# Minibinder variants against 2-hydroxychromene-2-carboxylate isomerase

The target is 2-hydroxychromene-2-carboxylate isomerase from Pseudomonas sp.

Target sequence: MLLCRLLFLECLIVIVDFYFDFLSPFSYLANHRLSKLAQDYGFSIRYYAIDLARVKIAIGNVGPSNRDLIVKLDYLKVDLQRWAELYEIPLVFPANYNSRRMNTGLYYSGAMAQTGAYVNVVFNAVWGDGIAPDLESLPALVSEKLGWDRSAFEDFISSDAATERYDEQTHAAIERKVFGVPTMFLGDEMWWGNDRLFMLENAVGGAPVNGE

Starting binder: SELYRRYLAALSRLSDERFEELAKAAAELWYFFFIMGDGDMDDAARASDYFSRSANAPDSDGALKRRYVAEALAVMARNNQEAVDQVVDEFTS

The predicted pose of the binder on its target:
């Protein structure tokens, strides 16, 4: 009976689904906070790298008009730096935002064995150090930090298999009604935005996910 | 085209340091136009490709890097030229 209860740990396992794109500074901030919450509350994170540009197209490319954007961009930068200061982490804008190869890299067999480590290494390179996510030398840096065969990783992220997995995960996210990143799920409960993680914290800390 | 040539002329007058600062500001504006805003996603992909080419061009080829950023700026100007002009003017005034 005790062994059966231990084998049914899935009834007591709290899992938070985390949808992100490496081009997103808010996803960088959310990954930091969520990783600390997972450690503090003992839940697991499932990571989903998705194509935010494709998500935007799927929801009709809604957003504020470009006509008034430069003043909002200045505020956005201040807001991001305030969050980074609160979290005590660096935030450096990269020279571009072509994140596709690093997003697909999540589905490499090495990354699937070390998912949180992969996500942290890439976010820290791109948003911590301001390294362009498509810099030709970035896969080598990632492979070195994670102890991977560089050519195997580089071959994977350039492969049709990588693209197919990435497209499938992006499609599944759209079907799940994901409309932006970062997005977190606890069961069927969704939060969108780094600034909603205190609500997720209350949910994991204040009540069981499922009374089963 | 005419916007490309104007932007390239402006970028060509900058020191490498000022050019890199402008290029980062332009890439930030790209994020705002196309990820946060309602910009044309075909233009987003085209401009992103130019920024990638600039980032991966040899550091010794500052002229090539400037040509790629000028192309990205011209694409982005299709979505909001006034905002692009403001960024360029901030670094070249």
């Amino acid at each position: 009976m005790l062994l059966c209860r231990l084998l049914f740990l899935e009834c007591l396992i709290v899992i938070v689904d985390f949808y992100f794109d490496f081009l997103s500074p808010f996803s960088y901030l959310a990954n930091h906070r969520l990783s600390k919450l997972a450690q503090d509350y003992g839940f697991s994170i499932r990571y989903y790298a998705i194509d935010l540009a494709r998500v935007k197209i799927a929801i009709g490319n809604v957003g504020p008009s470009n006509r008034d954007l430069i003043v909002k961009l200045d505020y956005l930068k201040v807001d991001l730096q305030r969050w980074a200061e609160l979290y005590e982490i660096p935030l450096v804008f990269p020279a571009n935002y072509n994140s596709r190869r690093m997003n697909t890299g999540l589905y490499y067999s090495g990354a699937m064995a070390q998912t949180g480590a992969y996500v942290n290494v890439v976010f820290n390179a791109v948003w911590g150090d301001g390294i362009a996510p498509d810099l030709e030398s970035l896969p080598a840096l990632v492979s070195e930090k994670l102890g991977w065969d560089r050519s195997a990783f580089e071959d994977f992220i350039s492969s049709d298999a990588a693209t197919e997995r990435y497209d499938e995960q992006t499609h599944a996210a759209i079907e799940r009604k994901v409309f932006g990143v970062p997005t977190m799920f606890l069961g069927d409960e969704m939060w969108w935005g780094n600034d909603r993680l205190f609500m997720l914290e209350n949910a994991v800390g204040g009540a069981p996910v499922n009374g089963e | 085209s005419e916007l490309y040539r104007r932007y390239l002329a402006a970028l060509s007058r900058l020191s490498d340091e000022r050019f890199e600062e402008l290029a980062k500001a332009a890439a930030e504006l790209w994020y705002f136009f196309f990820i946060m805003g309602d910009g044309d996603m075909d233009d987003a992909a085209r401009a992103s490709d130019y920024f990638s080419r600039s980032a991966n061009a040899p550091d010794s080829d500052g002229a090539l890097k400037r040509r790629y950023v000028a192309e990205a700026l011209a694409v982005m100007a299709r979505n909001n030229q006034e905002a692009v002009d403001q960024v360029v003017d901030e670094f070249t005034s």

Every structure and binding effect described here is a computational prediction, not a measurement.

## K24R

Binder K24, on helix 2, hydrogen-bonds to the backbone of target F93. The predicted effect of K24R is slightly favorable for binding, and it is carried forward. Arginine keeps that bond, adds another to the backbone of target G130 and rests against A95. Its broad guanidinium group probably bridges backbone sites that lysine cannot span.

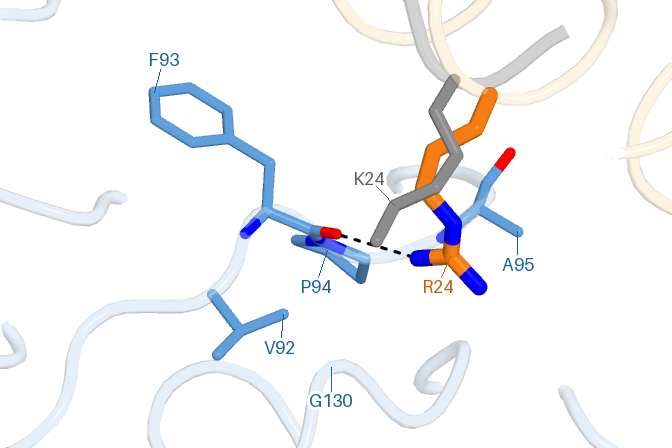
K24R near target F93, A95 and G130, with the old side chain gray, the new one orange and target residues blue. Here and below, any dashes link polar atoms that lie close in one sampled model; only those that persist from model to model count as bonds in the text.

## R24G, I35D and N80L

Binder R24 bonds to target F93 and G130, I35 on helix 2 touches target L23, and loop residue N80 grazes target N66, R67 and I70. In summary, this variant is a predicted setback, and it is dropped. G24 has no lasting contact, D35 loses L23, and L80 meets N66. Removing arginine's bonds and placing a charge beside a leucine are both plausible costs, though neither is isolated.

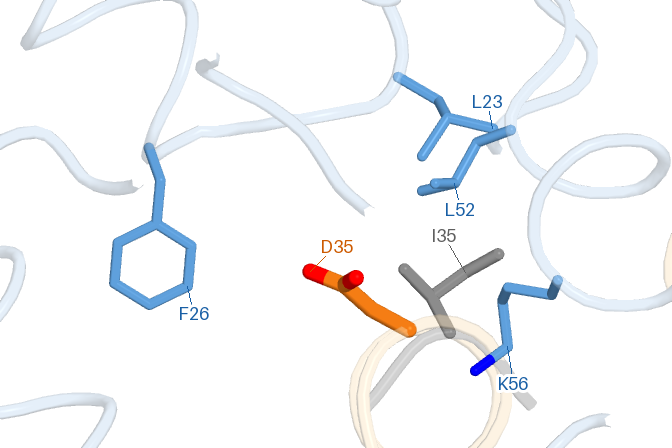
I35D beside target L23, F26, L52 and K56.

## F32V, F33M and S48Q

On binder helix 2, F32 covers target L73, L76 and K77, and F33 touches N66 and I70. Binder S48, on helix 3, only brushes target N98. The computed result is a binding gain over the best design so far, and all three substitutions stay. V32 touches target L73, M33 meets L69, and Q48 lies along Y97 and N98, bonding to the Y97 backbone. Smaller side chains may seat helix 2 better, or glutamine's reach may supply the gain.

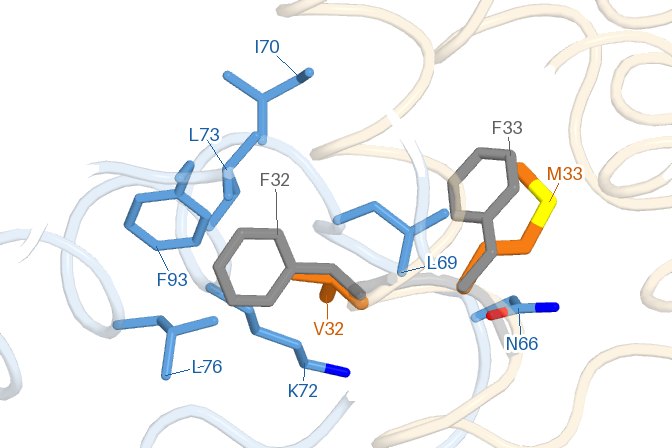
F32V and F33M facing target L69, I70, L73 and L76.

## A55S and Q86Y

Binder A55, on helix 3, hardly reaches target N96 and L135, while Q86, on helix 5, touches target I70. This variant is predicted to bind slightly more tightly than the best design so far and replaces it. S55 hydrogen-bonds to N96, and Y86 remains on I70. The new bond or the larger aromatic surface could account for the difference.

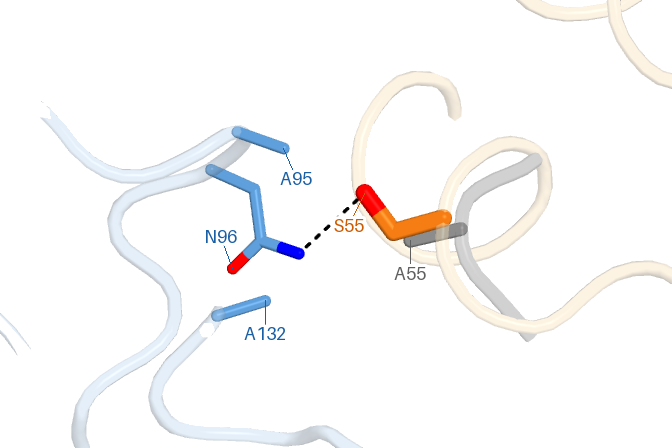
A55S near target A95, N96 and A132.

## L29A and I35Y

On binder helix 2, L29 contacts target L69 and L73, and I35 contacts target L23 and L52. Predicted affinity is maintained, and the pair is not adopted. A29 retains only L73, while Y35 lies on L52 and A53. Position 35 seems to have room for a larger uncharged side chain, although the substitutions could offset each other.

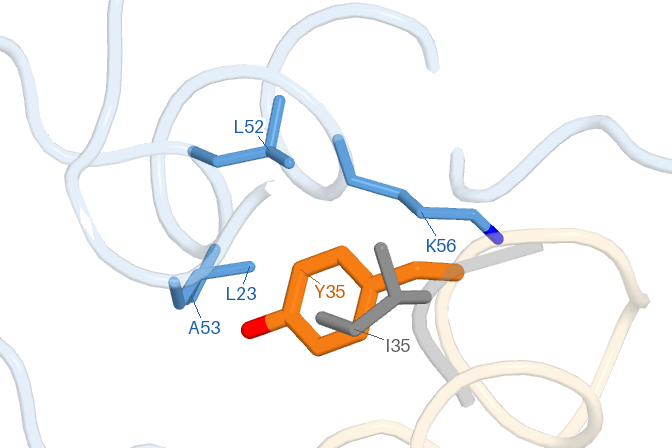
I35Y beside target L23, L52, A53 and K56.

## E28F

Binder E28, on helix 2, forms a salt bridge with target K77 and touches L73 and F93. The modelled effect of E28F is favorable for binding, and it is kept. Phenylalanine gives up the salt bridge but still touches those residues and also reaches target L76 and L80. The site is largely nonpolar, so burying a ring probably outweighs the lost charge pair.

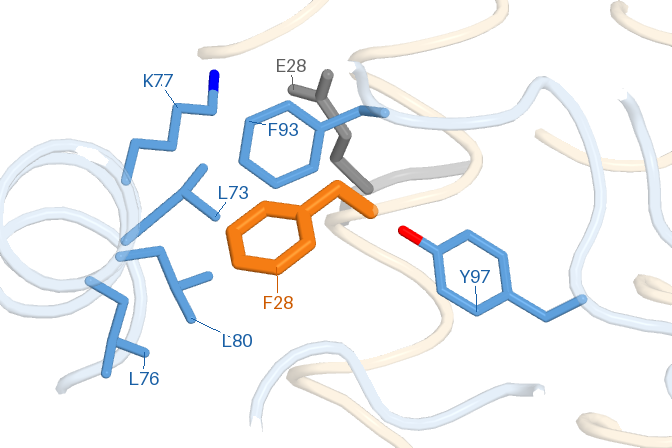
E28F among target L73, L76, K77, L80 and F93.

## M36Y and D38T

Binder M36, at the end of helix 2, touches target L76. In the following loop, D38 hydrogen-bonds to target P64 and N66 and lies against S65. Taken together, the substitutions are a predicted neutral change and are set aside. Y36 adds target P64 and K72, while T38 loses N66, touches V62 and G63, and keeps the backbone bond to P64. Gains and losses may cancel.

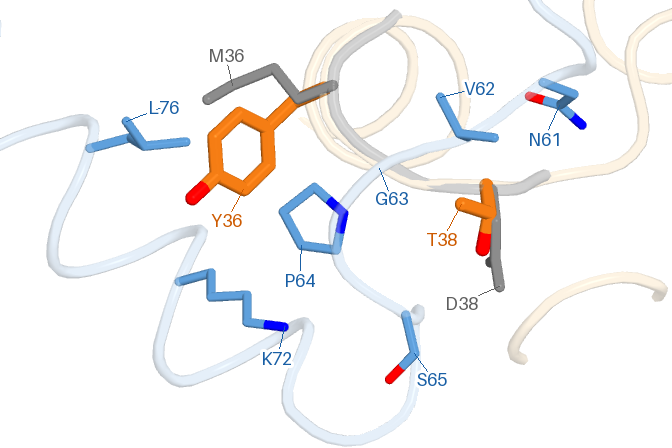
D38T and M36Y near target V62, G63, P64, K72 and L76.

## D38I

Binder D38, which sits along target P64, S65 and N66, now changes alone. For predicted binding, the result is a loss relative to the best design so far, so aspartate stays. I38 touches target L69 instead of that loop, and binder I35 loses its contacts with target L23, L52 and A53. A bulky nonpolar group probably suits the polar loop poorly and disturbs the neighboring packing.

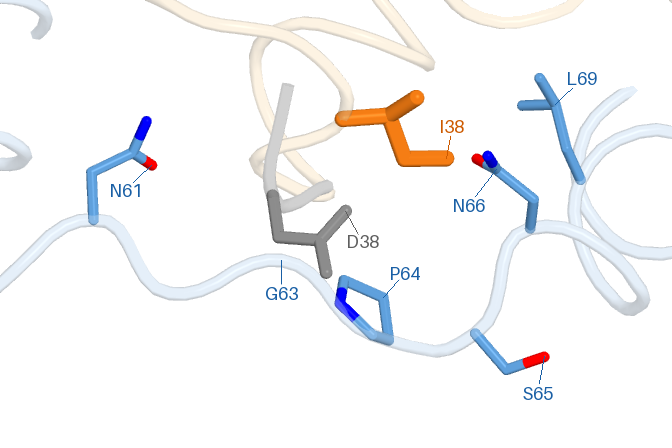
D38I near target P64, S65, N66 and L69.

## S55Y, N56Y and A83M

On binder helix 3, S55 hydrogen-bonds to target N96, and N56 to target D134 and E136. Binder A83, on helix 5, touches target I70. This variant is expected to bind less tightly than the best design so far and is discarded. Y55 trades its bond for contact with target A95, A132 and L135, Y56 bonds only to the D134 backbone, and M83 adds N66 and L69. Binder F28 also loses target L73 and L76, suggesting that the combined bulk shifts the binder.

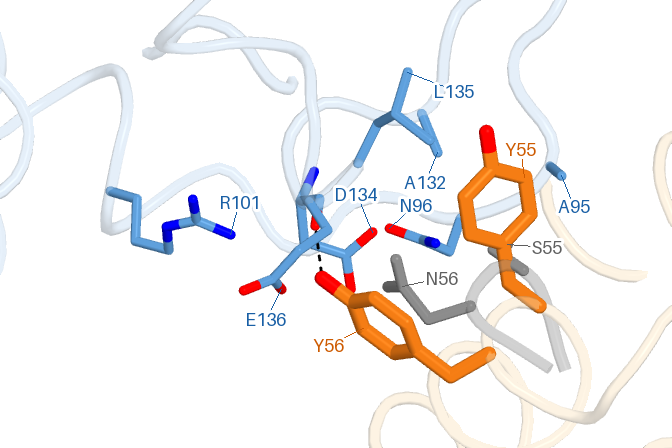
N56Y and S55Y near target N96, D134, L135 and E136.

## D38P and F51M

Binder D38 bonds to target P64 and N66, and F51, on helix 3, rests on target N96. Computed affinity holds about level, and neither substitution is kept. P38 loses those bonds but stays against target S65 and N66, while M51 makes little contact. New backbone bonds from binder M36 and G37 to target G63 and N61 may compensate. Staying on this loop, as threonine and proline do and isoleucine does not, may matter more than any particular bond.

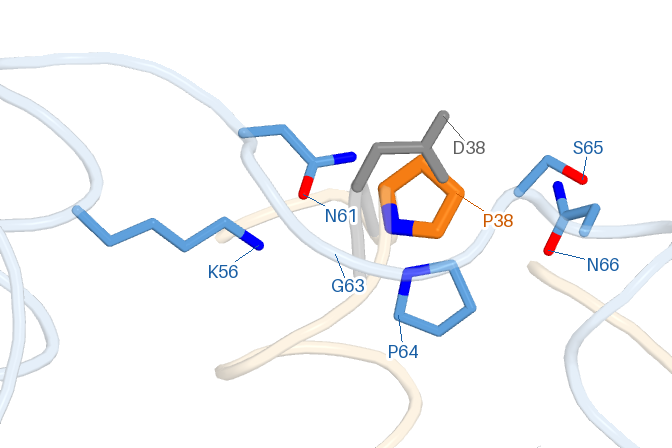
D38P beside target N61, G63, P64, S65 and N66.

## L29I and F34Q

On binder helix 2, L29 touches target L73, and F34 only skims target K56 and N61. The predicted effect is neutral for binding, and the pair is left out. I29 still meets L73, and Q34 remains peripheral. A conservative swap combined with a change at the rim plausibly alters little.

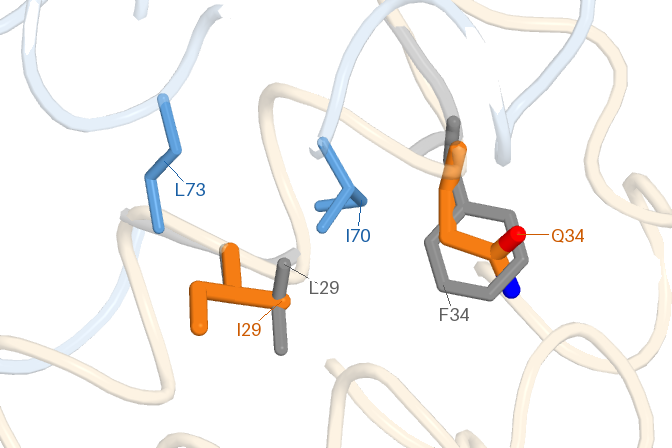
L29I and F34Q with target I70 and L73.

## R13A, Y31W and F51L

Binder R13, on helix 1, has no persistent target contact. Y31, on helix 2, lies against target L23, P25 and Y97, and F51 touches target N96. Overall, the prediction is a neutral change, and none is carried forward. A13 stays clear of the target, L51 hardly reaches it, and W31 bonds to the L23 backbone while touching P25, F26 and Y97. A gain at one position could be masking a loss at another.

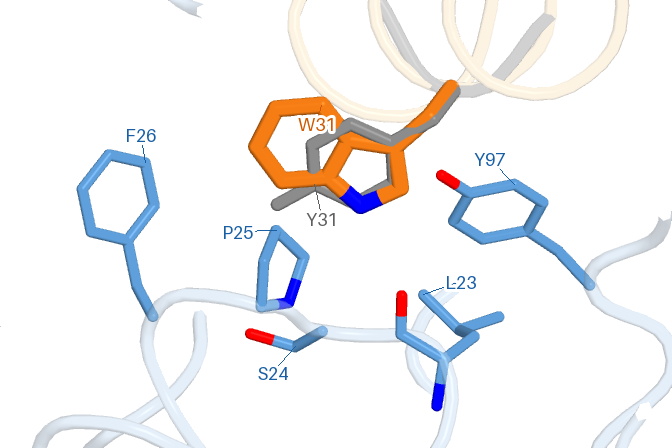
Y31W among target L23, P25, F26 and Y97.

## Y31W

Here only binder Y31, which touches target L23, P25 and Y97, is replaced. Modelled binding is on a par with the best design so far, so tyrosine stays. W31 again gains the L23 backbone bond and F26, but binder V32, M33 and I35 lose target L76, L69 and A53, respectively. The larger ring appears to fit at some cost to its neighbors.

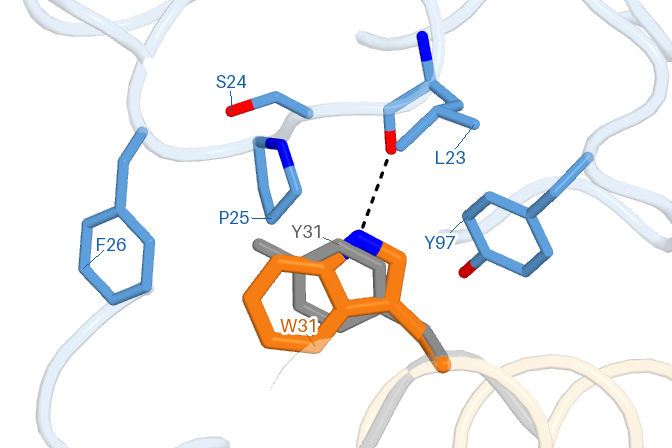
Y31W beside target L23, S24, P25, F26 and Y97.

## N80S

Binder loop residue N80 touches target N66 and hydrogen-bonds to its backbone. The variant is predicted to bind about as tightly as the best design so far and is not adopted. S80 loses N66 and merely brushes target L69, which suggests that the bond is dispensable.

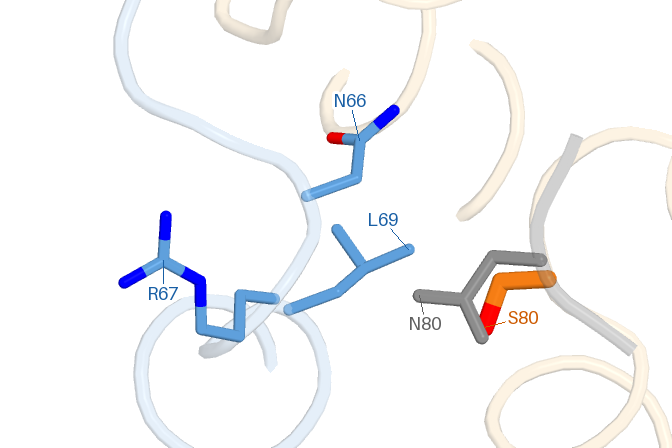
N80S near target N66, R67 and L69.

## The final design

The best design overall carries K24R, E28F, F32V, F33M, S48Q, A55S and Q86Y. It is predicted to bind far better than the start, and its interface is modelled with confidence.

Final binder: SELYRRYLAALSRLSDERFEELARAAAFLWYVMFIMGDGDMDDAARAQDYFSRSSNAPDSDGALKRRYVAEALAVMARNNQEAVDYVVDEFTS

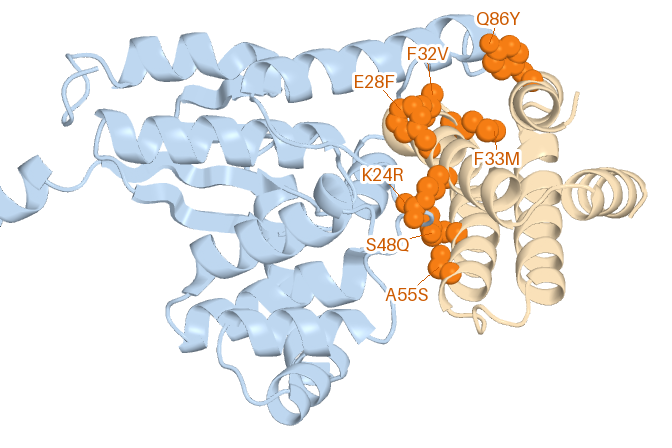
The final complex, with the target pale blue, the binder pale orange and side chains that differ from the start as orange spheres.

## What this target wants from a binder

The predictions favor a nonpolar face on binder helix 2. The clearest case is phenylalanine at 28, among target L73, L76, L80 and F93. Tyrosine or tryptophan at 31 and a hydrophobic residue at 35 cover the area around target L23, P25 and L52, while valine at 32 and methionine at 33, favored only as a set with Q48, face target L69 and L73.

Around that face, the predictions favor hydrogen bonding: arginine at binder position 24 to the target backbone, and Q48, S52, S55 and N56 to the target loops around N96 and D134. Binder position 38 should stay against the target loop around P64, as aspartate does.

They disfavor isoleucine at 38 and, on the evidence of combined substitutions only, glycine at 24, aspartate at 35 and bulky rings at 55 and 56. Extra local contacts bring no expected gain if neighboring residues lose their packing in exchange.